This exercise concerns a DUF5069 domain-containing protein from Verrucomicrobiota and a 66-residue minibinder.

Target sequence: MSTTKQFPCEPRTPVGGLLYFGRMLDKIRKHARGELRDEYLPNMGKGMDSRLCNFLHVDYAVLKDFTLAGSSDEQVFEWCAQQGRRLNADDVIIWNDFVSKRGWNDQATPVLEKQKAESGVGHRADLRTFFEFWDVDEGRKP
Starting binder sequence: SLEEILAILEEMIAILKAEGAQENLEIIGHLLQAALLVRKAIKARNGEEDEEETDEEMIKNHRKRK

In silico complex, binder last:
């Protein structure tokens, strides 16, 4: 088992058309292997994880257990559609617009600004969403 | 009891994983969902409530977290 701690994967690659879904599953798998950076552990199943599970009408802990049973991203997505609510095309658009803009002029803005300050980038006015903040904080962008 | 039923469900899941998790994923998924319903029934019987952290509570938490 690797002792190197990793960031979660980037959030924009879709699974079942959904942004963030693959990042949530990646956190679950990396954490189970002891490979997820410690700062991501307290929010597992909270924040965006909770929002997505609530949107899909699935329980995070059950989704986590199903993921760790060896399920692929697409198998977990199909499980969500079968056990929760199957999303139509407008649902996917609504989720993707919501999650990609999270932190900008919404109720999560204070959380984003707190995290930016803790990472030494509180002065960066160009980082308006969690997705933009993560790009910088996780080393994908300067 | 519901606790006995939960224990049986968890044992069935463990057996199916050991026999071949990929071949049994559909059954495992249904059993995981059934176990959830049993856990909720136990909580309701005991008068327990779920706890969820709000955005406001996340702001107030001083521990660094992402």

Structures and outcomes alike are computed, not measured: each effect on binding is a prediction, made by scoring interfaces that a model generated.

## Design 1: positions 25, 52 and 65

How does Leu25Glu/Glu52Tyr/Arg65Lys, with edits in helix 2 and two loops, compare with the starting design?

It ranks far worse in the predictions, so the start remains the running best. In the start, binder Leu25 lies against the target's Phe66 and Ser71, Glu52 makes only marginal contact with Ser50 and Asn54, and Arg65 touches Pro42 and hydrogen-bonds to Asn43, with the like-charged Lys46 close by. With the edits, the model settles on no reliable interface, so no new contacts can be read. A plausible reason is that Glu25 puts a charge where a greasy side chain met Phe66, but the three edits are not separated.

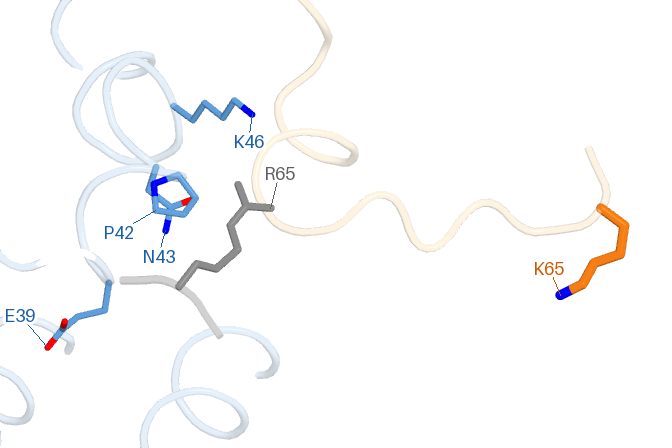
Close-up of Arg65Lys laid onto the earlier design's pose, with target residues Glu39, Pro42, Asn43 and Lys46; the old side chain is gray, the new one orange and the target blue. Dashes in these pictures mark polar contacts in a single prediction; the description keeps to bonds found in a majority of the models.

## Design 2: positions 36, 63 and 66

What happens with Leu36Tyr in helix 2, Arg63Ala in helix 3 and Lys66Asn at the chain's end?

Leu36Tyr/Arg63Ala/Lys66Asn ranks better and becomes the running best. The modelled binder shifts on the target. Tyr36 keeps Leu36's contacts with Asp59 and Val62. Arg63 had rested on Pro42; Ala63 instead offers a backbone hydrogen bond to Gln115. Lys66 gives up its salt bridge with Asp137, while Asn66 makes backbone hydrogen bonds to Tyr20, Arg23 and Lys27, and its side chain reaches the backbone of Met48. The small, polar Asn66 seems well suited to this pocket, though the edits came together and none can claim the gain.

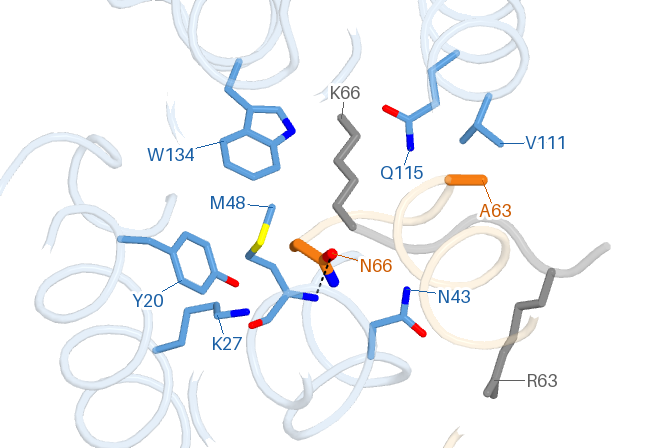
Close-up of Lys66Asn and Arg63Ala, with the old binder laid onto the new pose and target residues Tyr20, Lys27, Asn43, Met48, Val111, Gln115 and Trp134.

## Design 3: positions 17, 32, 55 and 65

Four edits come next: Lys17His/Leu32Met/Asp55Val/Arg65Gln. Is the result an advance on the running best?

No: the modelled interface deteriorates, and the edits are dropped. In helix 1, His17 gains contact with the target's Ala69, including a hydrogen bond to its backbone. In helix 2, Met32 stays against Asp65 and Phe66, as Leu32 did. The losses are of charge. Asp55, in helix 3, had a salt bridge with Arg51, and Val55 has no steady contact; Arg65 had one with Asp137, which Gln65 replaces with a hydrogen bond. Uncharged side chains cannot form those salt bridges, which probably contributes to the fall.

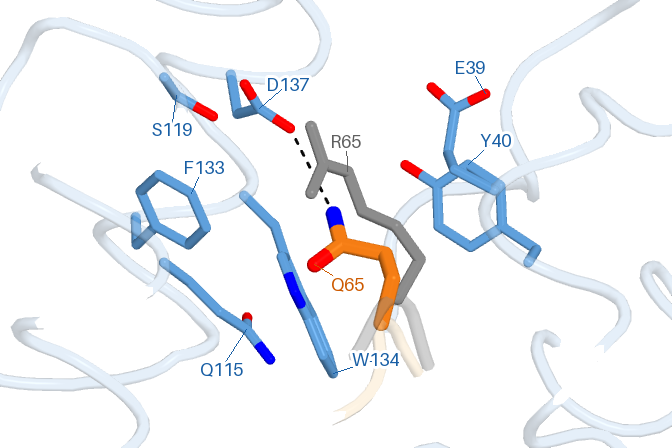
Close-up of Arg65Gln, with target residues Glu39, Tyr40, Gln115, Ser119, Phe133, Trp134 and Asp137.

## Design 4: positions 21, 25 and 61

Can the binder take Ala21Met/Leu25Met/Asn61Ile, which makes all three positions large and nonpolar?

This design ranks far worse and is not kept. Before the edits, Ala21 sits at the edge of the target's Ala69, Leu25 covers Phe66, Ala69 and Ser71, and Asn61 in helix 3 touches Lys46 while its backbone hydrogen-bonds to Asn43. Afterwards the model gives no trustworthy interface. Replacing polar Asn61 with isoleucine beside a lysine looks unfavorable, but nothing here isolates it from the two methionines.

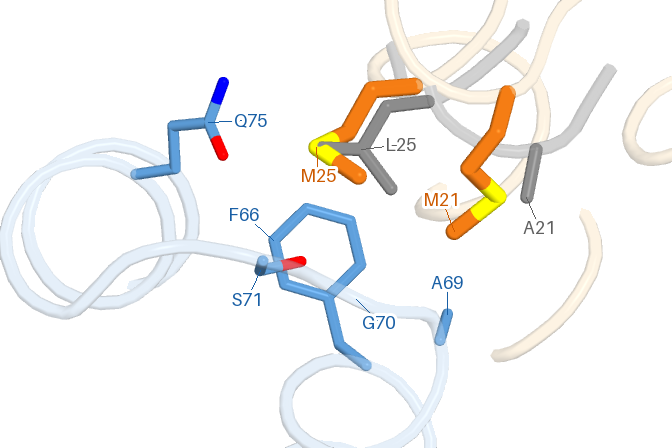
Close-up of Leu25Met and Ala21Met, with target residues Phe66, Ala69, Gly70, Ser71 and Gln75.

## Design 5: positions 22, 53 and 65

What does reversing the charge at position 65 do, when combined with two other edits as Gln22Leu/Glu53Ser/Arg65Glu?

The design ranks worse, and the running best stands. Glu65 swings to a new site, with salt bridges to the target's Arg23 and Lys27. Against that, Arg65's salt bridge with Asp137 is gone, Leu22 can no longer hydrogen-bond to the backbone of Gly70, and Ser53 loses Glu53's hydrogen bonds to Ser50 and the backbone of Gly47. The new charge pairs are sensible chemistry, yet they apparently do not repay the polar contacts lost.

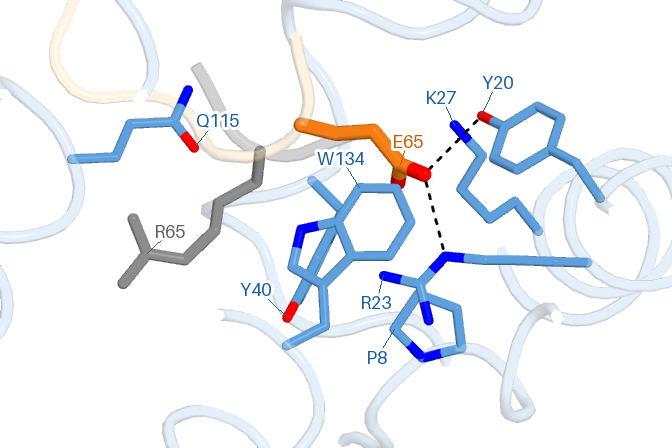
Close-up of Arg65Glu, with target residues Pro8, Tyr20, Arg23, Lys27, Tyr40, Gln115 and Trp134.

## Design 6: positions 17, 63 and 65

Glutamine returns at position 65, now in Lys17Leu/Ala63Met/Arg65Gln. Where does this design land?

It ranks about level with the running best, so nothing is carried forward. Leu17 now rests on the target's Ala69, which Lys17 hardly reached. Met63 loses the backbone hydrogen bond to Gln115 that Ala63 had. Gln65 keeps Tyr40 and exchanges the Asp137 salt bridge for a hydrogen bond. Small gains and losses may cancel; at least in this company, glutamine at 65 is tolerated.

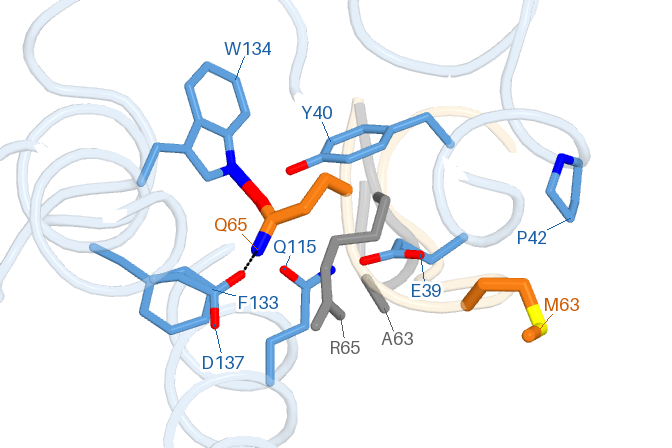
Close-up of Arg65Gln and Ala63Met, with target residues Glu39, Tyr40, Pro42, Gln115, Phe133, Trp134 and Asp137.

## Design 7: positions 33, 36, 53 and 55

How does the interface respond to Gln33Arg/Tyr36Asp/Glu53Pro/Asp55His?

It responds badly: the design ranks far worse and is set aside. Arg33 still touches the target's Gln83, as Gln33 did. Asp36 keeps Val62 but brings a negative charge close to Asp59. Pro53 has none of Glu53's contacts with Lys46, Gly47 and Ser50, and His55 trades the Arg51 salt bridge for contact with Gln107. Repulsion between the two aspartates is a likely part of the cost, alongside the lost polar contacts.

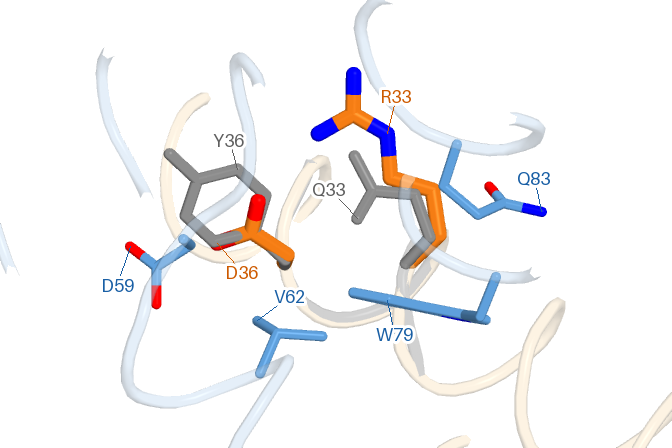
Close-up of Tyr36Asp and Gln33Arg, with target residues Asp59, Val62, Trp79 and Gln83.

## Design 8: positions 25 and 36

Only helix 2 changes here, with Leu25Asn/Tyr36Phe. Does the ranking move?

Hardly: the two designs rank about the same, and the running best is unchanged. Asn25 stays on the target's Phe66 and adds hydrogen bonds to Ser71 and Gln75, while giving up Ala69. Phe36 holds the same contacts with Asp59 and Val62 as Tyr36. The tyrosine's hydroxyl makes no contact of its own in the model, which may be why its removal costs so little.

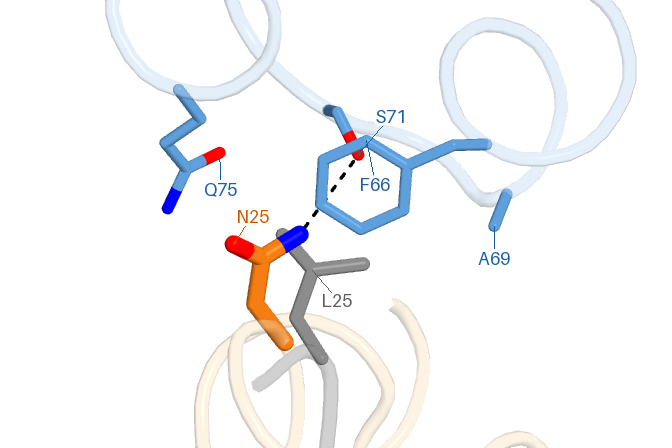
Close-up of Leu25Asn, with target residues Phe66, Ala69, Ser71 and Gln75.

## Design 9: positions 25, 28 and 32

What becomes of helix 2 with Leu25Met/Ile28His/Leu32Met?

The design ranks far worse, and the edits are discarded. In the running best, Leu25 and Leu32 cover the target's Phe66 and its neighbors, while Ile28 just reaches Ala69. The edited version yields no dependable interface. Polar His28 in a largely greasy stretch is one possible cause, but the contacts cannot settle it.

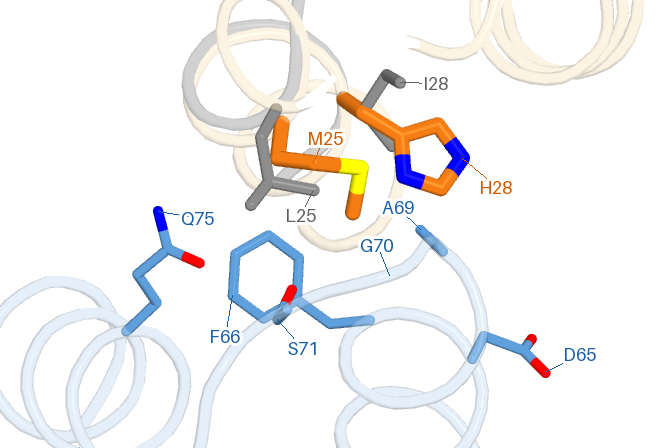
Close-up of Leu25Met and Ile28His laid onto the earlier design's pose, with target residues Asp65, Phe66, Ala69, Gly70, Ser71 and Gln75.

## Design 10: positions 30 and 62

Two histidines are replaced in His30Ser/His62Glu. What follows?

The modelled interface improves, and this design becomes the running best. In helix 2, Ser30 loses His30's hydrogen bond to the target's Gln83. In helix 3, Glu62 keeps His62's contacts with Met48 and Phe130 and adds salt bridges with Arg51 and Arg102. A negative side chain suits that pair of arginines, so Glu62 is the likelier source of the gain, though the edits were not tried apart.

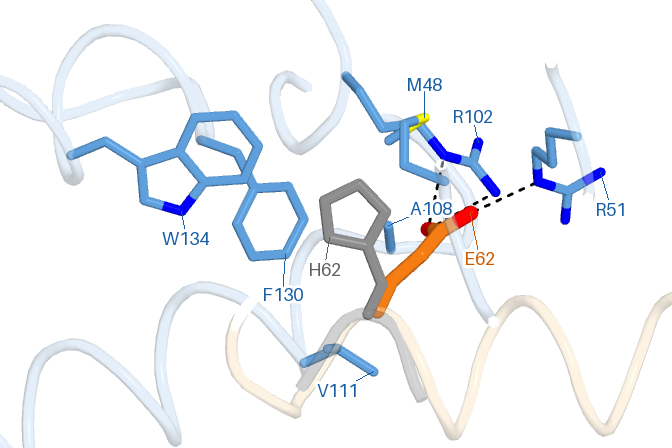
Close-up of His62Glu, with target residues Met48, Arg51, Arg102, Ala108, Val111, Phe130 and Trp134.

## Design 11: positions 21, 22, 55 and 65

Can charged side chains at all four positions, Ala21Lys/Gln22Glu/Asp55Glu/Arg65Lys, add anything?

Yes, the design ranks better and replaces the running best. The contacts do not show why. Lys21 touches nothing steadily, and Glu22 loses Gln22's hydrogen bond to the backbone of Gly70. Glu55 preserves the salt bridge with the target's Arg51, and Lys65 preserves the one with Asp137. What can be said is that both swaps conserve charge, and both salt bridges survive.

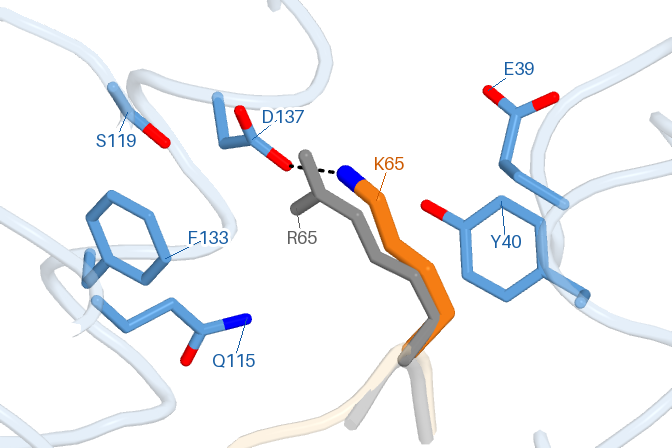
Close-up of Arg65Lys, with target residues Glu39, Tyr40, Gln115, Ser119, Phe133 and Asp137.

## Design 12: positions 28, 33, 62 and 66

How do two aromatics and two charge changes fare together, in Ile28Phe/Gln33Asp/Glu62Tyr/Asn66Arg?

They rank far worse, and none is kept. Phe28 gains contact with the target's Ala69, and Asp33 stays on Gln83. Tyr62 hydrogen-bonds to Arg51 and Arg102 but has no charge to pair with theirs. Arg66 gains a salt bridge with Asp137 but loses Asn66's whole set of hydrogen bonds to Tyr20, Arg23, Lys27 and Met48. Losing that set probably matters, although the share of each edit is unknown.

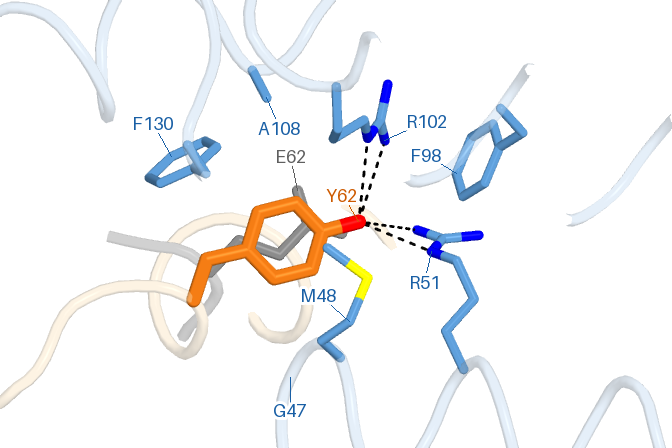
Close-up of Glu62Tyr, with target residues Gly47, Met48, Arg51, Phe98, Arg102, Ala108 and Phe130.

## Design 13: positions 14, 29 and 62

Does Ala14Glu/Gly29Ile/Glu62Asp hold the pose?

No; it ranks far worse, without a credible interface, and is rejected. Ala14 had no steady contact to lose. Gly29, in helix 2, has a backbone hydrogen bond to the target's Trp79, and Glu62 bridges Arg51 and Arg102. Since Asp62 retains the negative charge, the bulk of Ile29 beside Trp79 is the more natural suspect, but only a suspect.

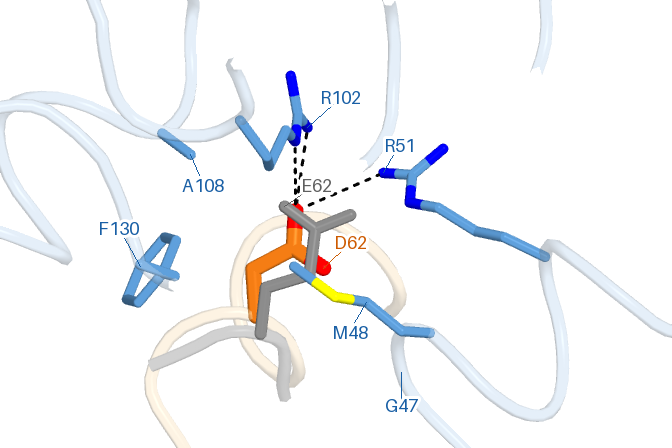
Close-up of Glu62Asp, with target residues Gly47, Met48, Arg51, Arg102, Ala108 and Phe130.

## Design 14: positions 62 and 63

In helix 3, what do the neighboring edits Glu62Gln/Ala63Arg change?

The design ranks worse, leaving the running best in place. Arg63 keeps Ala63's contact with Val111 and its backbone hydrogen bond to Gln115. Gln62, however, loses both arginine salt bridges and touches Val111 instead. Glutamine is close to glutamate in size but uncharged, so the missing charge is a reasonable explanation.

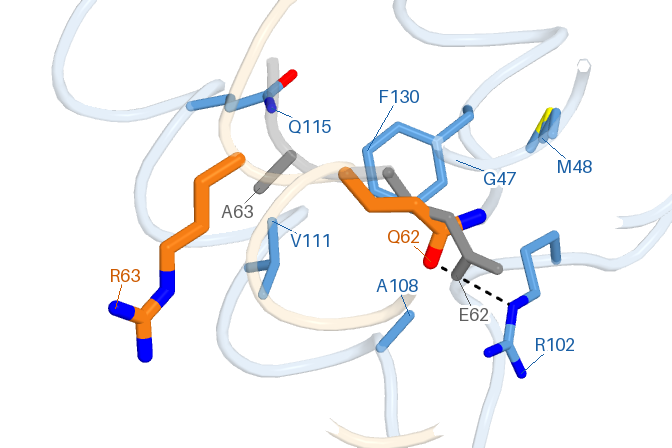
Close-up of Glu62Gln and Ala63Arg, with target residues Gly47, Met48, Arg102, Ala108, Val111, Gln115 and Phe130.

## Design 15: positions 29 and 30

What if two small residues of helix 2 grow, as in Gly29Val/Ser30Tyr?

The design ranks far worse and goes no further. Gly29 makes its backbone hydrogen bond to the target's Trp79, and Ser30 lies lightly against Trp79 and Gln83. With the larger pair, the model finds no convincing pose. Crowding where the helix runs close to the target would fit, whichever side chain is responsible.

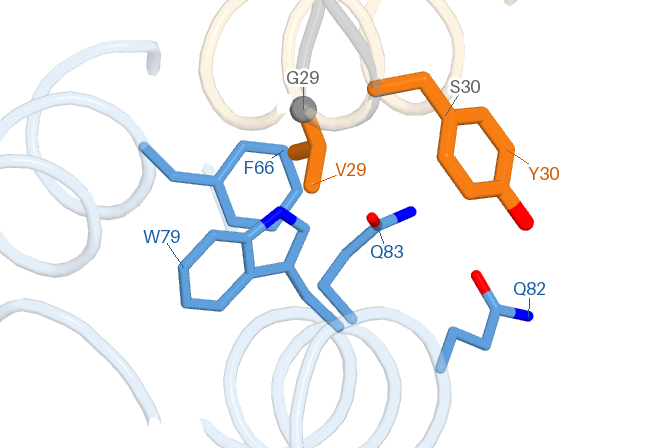
Close-up of Gly29Val and Ser30Tyr laid onto the earlier design's pose, with target residues Phe66, Trp79, Gln82 and Gln83.

## Design 16: positions 62 and 64

Both edits in Glu62Asp/Lys64Arg conserve charge. Is that enough?

Not here: the design ranks worse, and the running best holds. Arg64 keeps Lys64's contact with the target's Asn43. Asp62 keeps the salt bridges with Arg51 and Arg102, but of the surfaces Glu62 covered, it still rests only on Phe130, losing Gly47 and Met48. The shorter side chain probably covers too little.

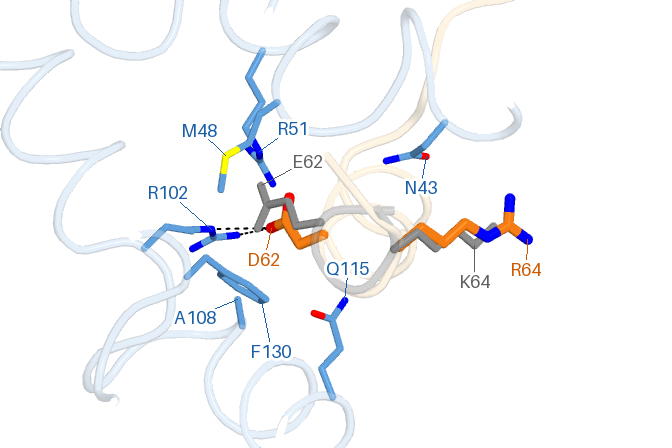
Close-up of Glu62Asp and Lys64Arg, with target residues Asn43, Met48, Arg51, Arg102, Ala108, Gln115 and Phe130.

## Design 17: positions 29, 55, 62 and 64

How does the running best take Gly29Asn/Glu55Leu/Glu62Ser/Lys64Arg?

Poorly: it ranks far worse, and the edits are not adopted. Glu55 and Glu62 both form salt bridges with the target's Arg51, and Glu62 also reaches Arg102. Leu55 and Ser62 carry no charge to replace them, and no reliable interface emerges. Asn29 may add to the trouble, so the cause stays shared.

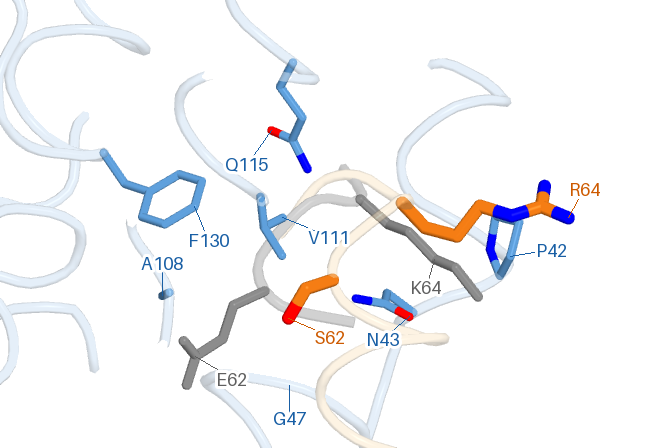
Close-up of Glu62Ser and Lys64Arg, with target residues Pro42, Asn43, Gly47, Ala108, Val111, Gln115 and Phe130.

## The overall best

Design 11 is the overall best, and it is predicted to rank far better than the start.

Final binder sequence: SLEEILAILEEMIAILKAEGKEENLEIIGSLLQAAYLVRKAIKARNGEEDEEETEEEMIKNEAKKN

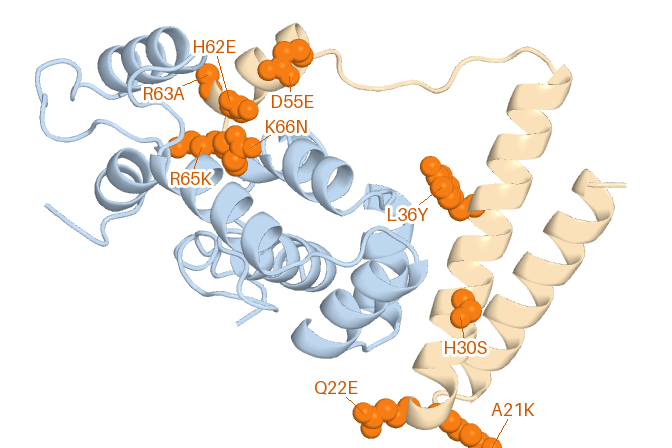
The whole final complex, with the target pale blue, the binder pale orange and the side chains that differ from the start shown as orange spheres.

## What this target wants from a binder

The predictions favor a negative patch on helix 3. Glutamate at 62 faces the target's Arg51 and Arg102, and every replacement tried there ranks lower, always alongside other edits. Position 55 also favors an acid, to pair with Arg51; valine, histidine and leucine all appear in losing designs.

At the chain's end, asparagine at 66 fits a polar network around Tyr20, Arg23, Lys27 and Met48. Position 65 favors a positive charge facing Asp137: lysine serves in the best design, glutamine gives mixed results, and glutamate appears in a design that ranks worse. Glutamate at 53, near Lys46, Gly47 and Ser50, is also worth keeping.

Helix 2 supplies the greasier contacts. Leucine at 32 covers Phe66, and tyrosine or phenylalanine at 36 suits Val62, whereas aspartate there meets Asp59. Leucine at 25 is a safe choice; asparagine is tolerated, while methionine and glutamate occur only in designs that lose the pose. Glycine at 29 is best left alone, since valine, isoleucine and asparagine all coincide with a lost pose.

Most of these edits were tried in groups, so the lessons are leanings, not rules: keep charges opposite, keep glycine where the helix runs close, and avoid giving up an established salt bridge for an uncharged side chain.